Side-chain requirements for a minibinder against IscX

This site on IscX, a bacterial Fe-S assembly protein, poses a mixed chemical problem. Acidic side chains lie among tyrosines, small nonpolar residues and exposed backbone, so a partner must cover hydrophobic surface while compensating the polar groups it strips of water. The partner here is a helical minibinder of 86 residues. None of its variants has been made or assayed, and all structures and binding effects are predictions.

Target sequence: MTEALYWDASYAVAKRLMTLYPDVDLETVTLRMIYNWVIALPEFQDDPQLANDELLEAIYQEWYEERNPL

Starting binder: SNLSGPEQRAALLALREKRKIQLKNAIIRFKQIQKQLKAALKVAEGSNPPRARSIRKDMELREEKFPRYSAFVKDIIAEIERELAQ

Computed backbone of the complex, before any changes:
């Protein structure tokens, strides 16, 4: 069983999204898309209403950096 | 390369500096994030065990990632330095 995911675990969330969408064009990914994908994850256990742009941007940045390390 | 010897050297020096700054900033950001997560973990351990486990896992993943990333950037810097020594 995978660990529960919460908004502030932004790297763990990003890695999970990257597993599900390994080939997505990050230039097309919006914060709204990240929100919808995260709250739909079976292991997501935080309150969807606690999302904010800072949390979503942190997830995006970790995802982007993992795909683009330099 | 289309660059002259002095131009190629200048480009390598600039790239080396860019990668050194990149590494320095990555170290600072890693330490800052781990510090913030450690504080959040302390709060969550008292009140929300599933959240605490999630934060702990995030910190563990970052501890695994950062040495590989830092070694990768250091290897690039070392290759630039070898080019400059030729």
């Amino acid at each position: 069983m995978t660990e529960a995911l919460y908004w502030d675990a932004s790297y763990a969330v990003a890695k999970r999204l990257m597993t599900l969408y390994p080939d997505v064009d990050l230039e097309t990914v919006t914060l709204r898309m990240i929100y919808n994908w995260v709250i739909a994850l079976p292991e997501f256990q935080d309150d969807p209403q606690l999302a904010n742009d800072e949390l979503l941007e942190a997830i995006y940045q970790e995802w982007y950096e993992e795909r683009n390390p330099l | 390369s289309n660059l002259s010897g002095p131009e190629q050297r200048a480009a390598l020096l600039a790239l080396r500096e860019k990668r050194k700054i990149q590494l320095k900033n990555a170290i600072i950001r890693f330490k800052q994030i781990q510090k913030q997560l450690k504080a959040a973990l302390k709060v969550a351990e008292g009140s929300n065990p599933p959240r605490a486990r999630s934060i702990r896992k995030d910190m563990e993943l970052r501890e695994e990632k950062f040495p590989r990333y830092s070694a990768f950037v250091k290897d690039i810097i070392a290759e630039i330095e070898r080019e400059l020594a030729q």

Each variant carries one binder substitution and is compared with the parent sequence, the best design up to that point.

V73->L, in helix 2, ranks lower and is dropped. Either side chain only grazes target L70, but elsewhere binder R53 loses its salt bridge to target E3, and binder S54 its hydrogen bond to the backbone of target Y6. The local contacts do not explain these distant losses.

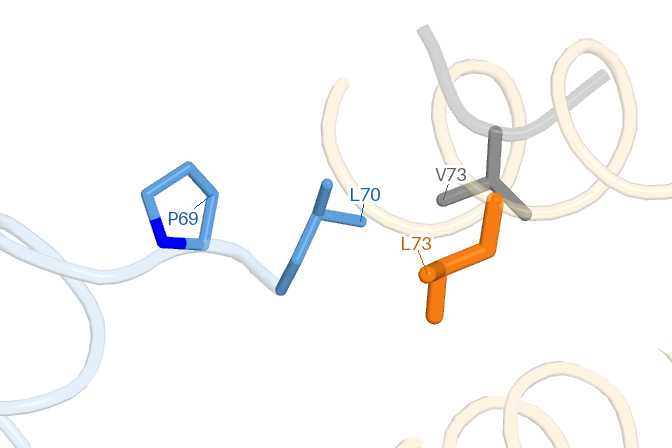
V73->L, with the old side chain gray, the new one orange, and target P69 and L70 blue. The close-ups each come from a single predicted structure, whose polar contacts are dashed; the discussion ignores those that don't recur across predictions.

With K57->N, in helix 2, the modelled interaction gets stronger, and this variant becomes the parent sequence. The lysine has no steady partner, whereas the shorter asparagine rests against target E3. That fit may outweigh the loss of salt bridges from binder R29 to target E62 and from binder R53 to target E3.

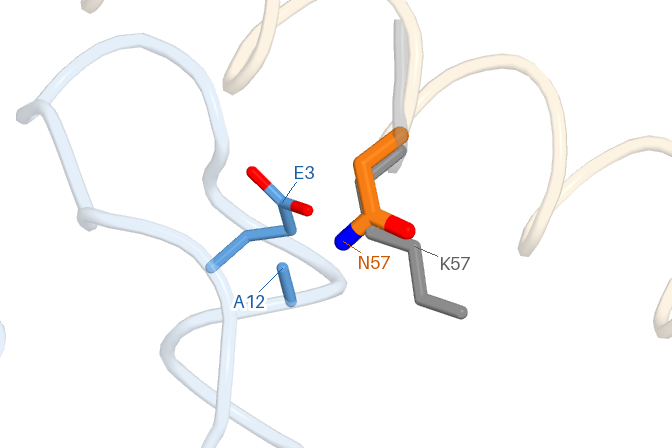
K57->N beside target E3 and A12.

F72->I, farther along helix 2, leaves the ranking about level and is not kept. Phenylalanine covers target P69 and L70, while isoleucine reaches only L70. Binder R19 and Q22 also let go of this target loop, at no evident net cost.

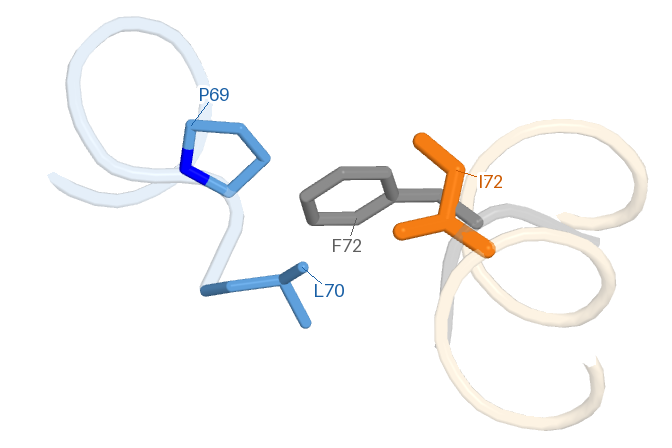
F72->I beside target P69 and L70.

R62->Y, in the middle of helix 2, ranks far lower. The arginine hydrogen-bonds to target S10, lies against target Y11 and forms a salt bridge with target E62. With tyrosine the binder cannot be placed reliably, plausibly because a neutral, rigid ring cannot supply that combination of charge and reach.

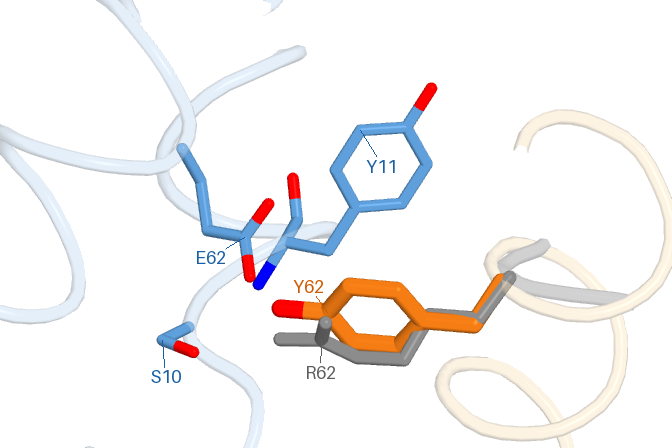
R62->Y laid onto the earlier design's pose, with target S10, Y11 and E62.

I76->A, late in helix 2, ranks higher and is carried forward. Alanine keeps the contact that isoleucine makes with target L70. Binder Y69 now meets target E65, while binder Q22 leaves target L70. A smaller side chain may let the helix settle better against the target.

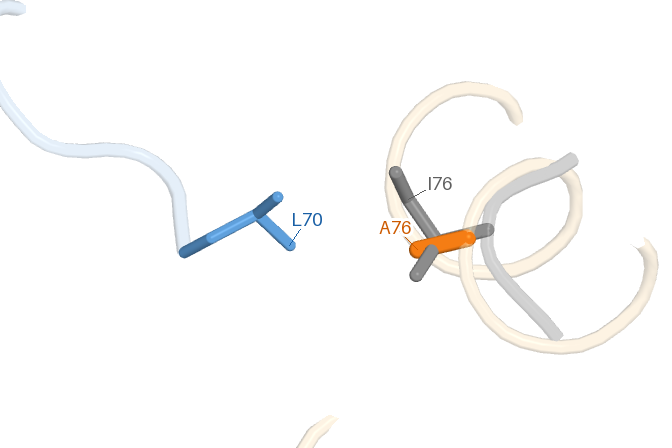
I76->A beside target L70.

F72->I, now made alongside A76, strengthens the modelled interaction and joins the parent sequence. This time isoleucine preserves the ring's contacts with both target P69 and L70. Binder R68 gains a hydrogen bond to target Y11, while binder Y69 loses its bond to the backbone of target P69. The same substitution is neutral alongside I76, which suggests that alanine one turn away makes room for the branched side chain.

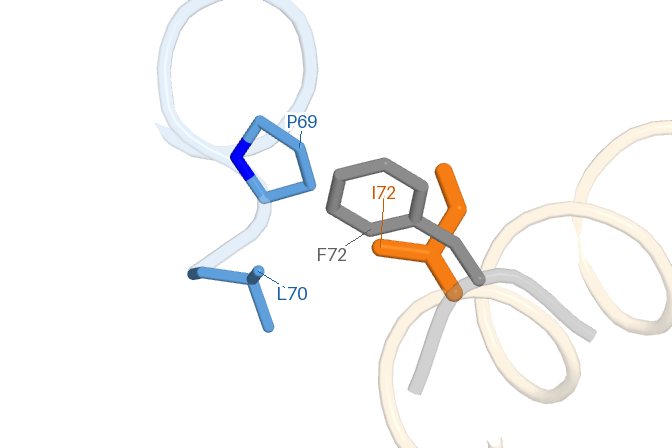
F72->I with target P69 and L70.

D58->F, in helix 2, ranks far lower. The aspartate sits against target A9 and Y11 and accepts hydrogen bonds from the backbone of target Y11 and A12, an arrangement typical of a carboxylate capping the start of a helix. Phenylalanine is bulky and cannot accept these bonds, which probably explains why no dependable pose emerges.

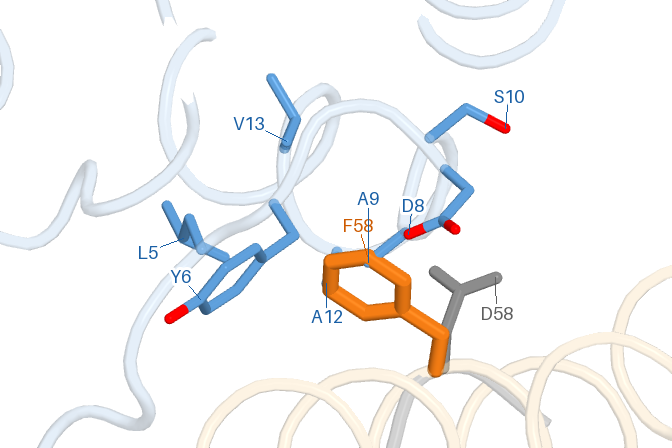
D58->F laid onto the earlier design's pose, with target L5, Y6, D8, A9, S10, A12 and V13.

The modelled interaction becomes much weaker with R51->F, near the start of helix 2. Arginine lies along target Y6 and pairs with the charge of target D8. Phenylalanine holds no lasting contact and the binder sits differently, suggesting that the salt bridge helps locate this end of the helix.

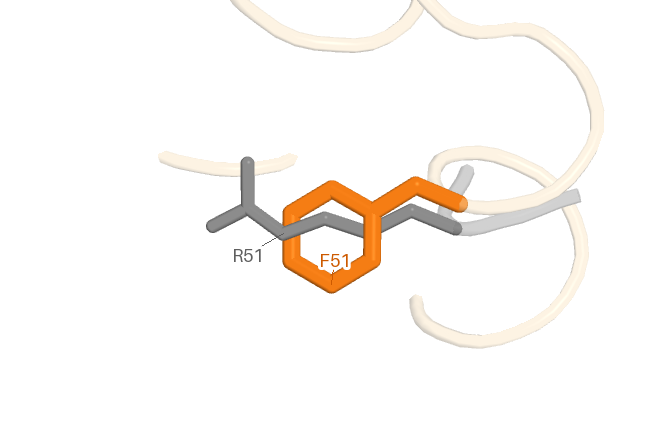
R51->F, with the old binder laid onto the new pose and no target residue near enough to draw.

R19->K, in helix 1, ranks far lower. Arginine rests on target L70, which lysine only brushes. Binder Y69 also loses a hydrogen bond to target E65, although binder R62 adds packing against target E62. Since the charge is conserved, arginine's length or flat guanidinium group seems to matter.

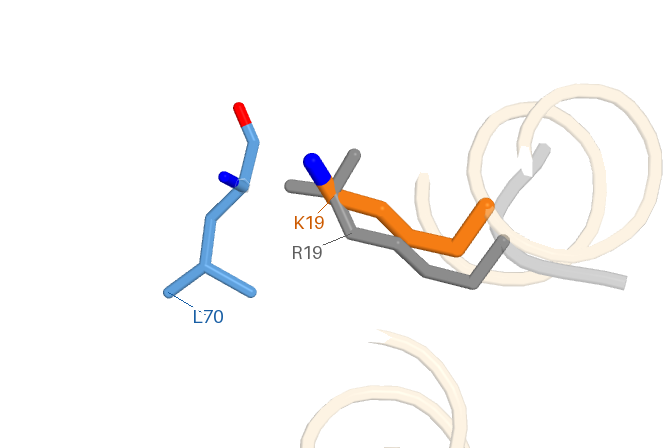
R19->K beside target L70.

D58->G greatly weakens the modelled interaction. Glycine has no side chain to bond with the backbone of target Y11 and A12, and the binder's placement becomes uncertain. Crowding alone therefore seems unlikely to explain this position's sensitivity.

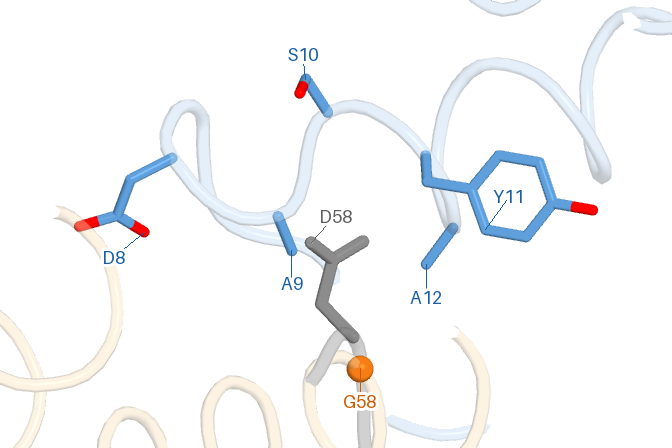
D58->G laid onto the earlier design's pose, with target D8, A9, S10, Y11 and A12.

R51->Y ranks much lower than the parent sequence. The contacts with target Y6 and D8 vanish, nothing steady replaces them, and the binder shifts its pose. Even with a hydroxyl, an aromatic ring appears unable to stand in for the positive charge.

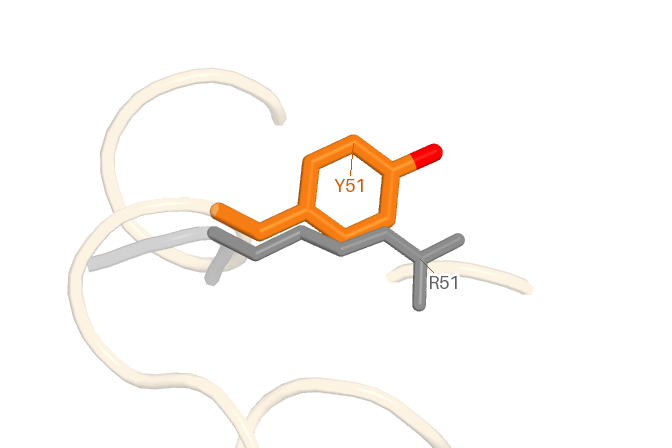
R51->Y, with the old binder laid onto the new pose and no target residue within drawing range.

Y69->I, in helix 2, makes little difference to the ranking and is not adopted. Tyrosine hydrogen-bonds to target E65 and lies against both it and target P69, whereas isoleucine merely skims them. These contacts apparently contribute little.

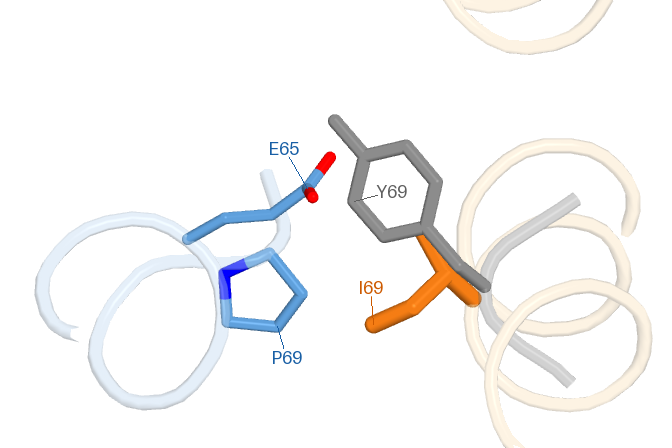
Y69->I beside target E65 and P69.

With R62->N, the modelled interaction is far weaker. Arginine's links to target S10, Y11 and E62 give way to a complex with no well-defined arrangement. Asparagine is polar, but it lacks the charge and is probably too short to span these partners.

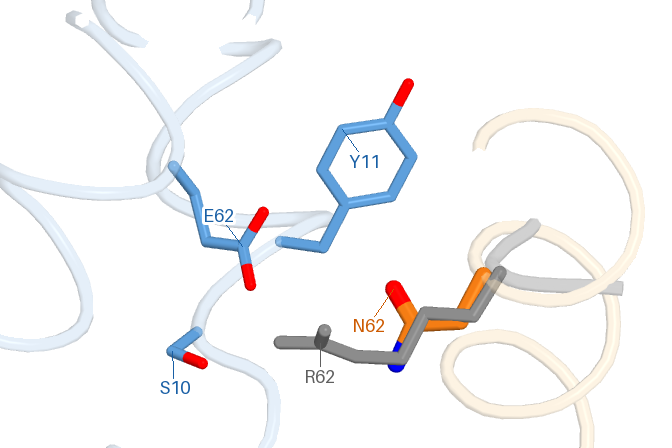
R62->N laid onto the earlier design's pose, with target S10, Y11 and E62.

D58->N ranks far lower. Asparagine keeps the hydrogen bonds to the backbone of target Y11 and A12 and still touches target A9, but trades packing on Y11 for A12. Nearby, binder S54 and R62 lose their hydrogen bonds to target Y6 and S10, respectively, and binder I55 leaves target D8. Because the two side chains are so alike in shape, the negative charge probably matters, perhaps by strengthening the cap and orienting binder R62.

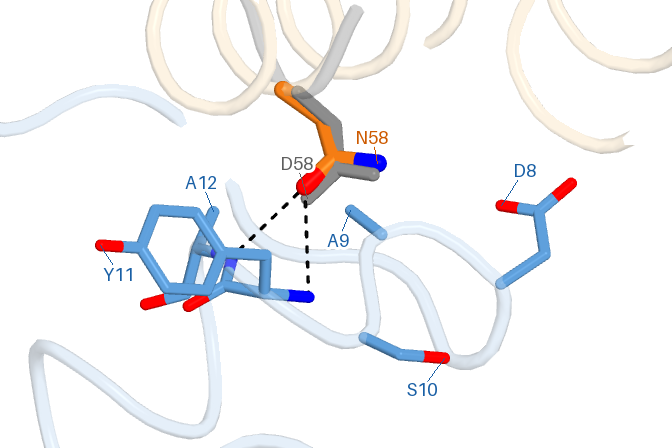
D58->N among target D8, A9, S10, Y11 and A12.

R62->A sharply weakens the modelled interaction. A methyl group can neither hydrogen-bond to target S10 nor pair with target E62, and it offers target Y11 little surface. This is the likely reason that no trustworthy pose is found.

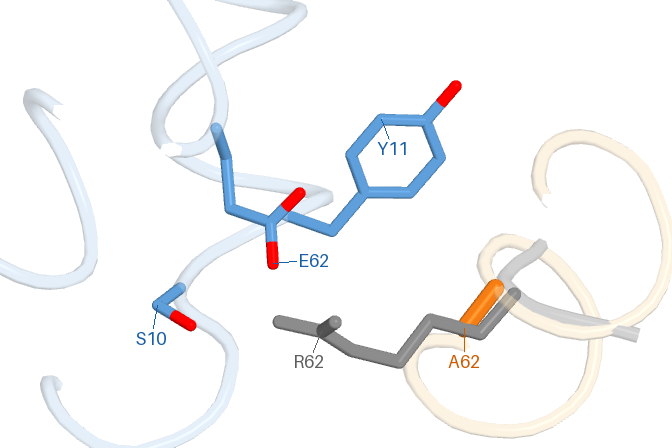
R62->A laid onto the earlier design's pose, with target S10, Y11 and E62.

After Y69->F the ranking is essentially unchanged, and the parent sequence stays. The ring still lies against target E65 and P69, and the hydrogen bond to E65, lost with the hydroxyl, appears dispensable.

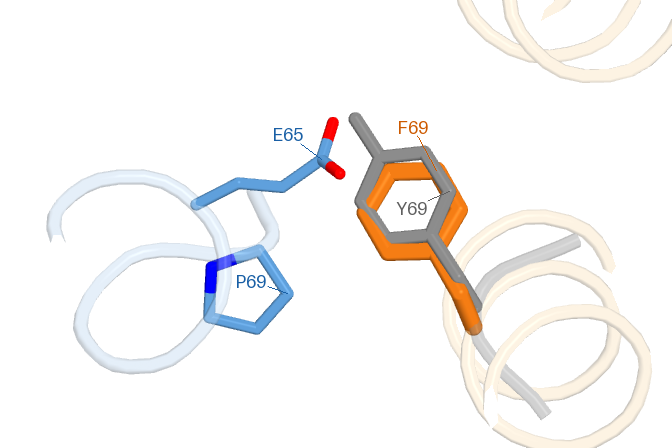
Y69->F beside target E65 and P69.

N48->Q, in the loop before helix 2, ranks about the same and is not retained. Asparagine only glances off target Y6, and glutamine makes no persistent contact. A new salt bridge from binder R51 to target D46 brings no evident benefit.

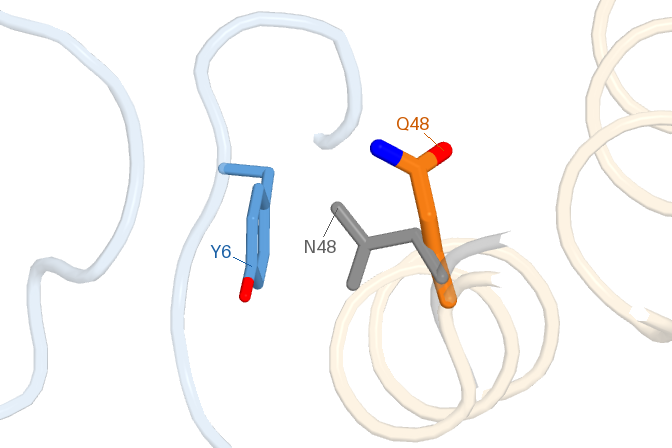
N48->Q beside target Y6.

The best design combines K57->N, I76->A and F72->I. It ranks far higher than the starting binder, and its interface is predicted with confidence.

Final binder: SNLSGPEQRAALLALREKRKIQLKNAIIRFKQIQKQLKAALKVAEGSNPPRARSIRNDMELREEKFPRYSAIVKDAIAEIERELAQ

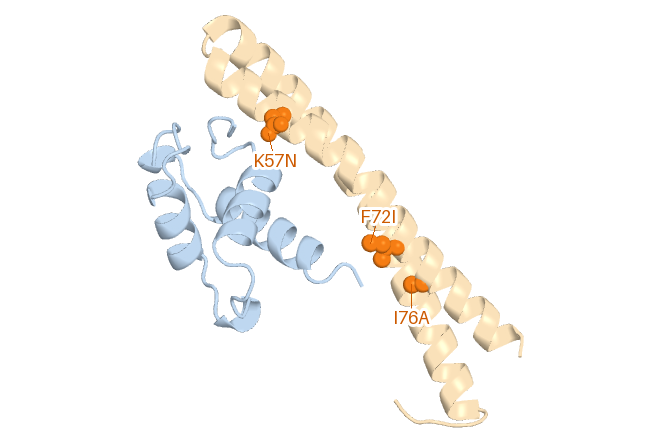
The final complex, with the target pale blue, the binder pale orange and the side chains that differ from the start as orange spheres.

The predictions favor a binder that presents precisely placed charges along helix 2: R51 against target Y6 and D8, D58 at the backbone of target Y11 and A12, and R62 across target S10, Y11 and E62. They argue against aromatic rings at any of these positions, and against small or neutral polar residues at 58 and 62. Even conservative changes can be costly, as with asparagine at 58 or lysine in place of binder R19, which reaches target L70 from helix 1.

Around these anchors, the predictions prefer compact side chains: asparagine at 57 beside target E3, and isoleucine at 72 together with alanine at 76 against the target's P69 and L70 loop. Valine is favored over leucine at 73. Binder positions 48 and 69 look more permissive, accepting the replacements tried with little change in predicted binding.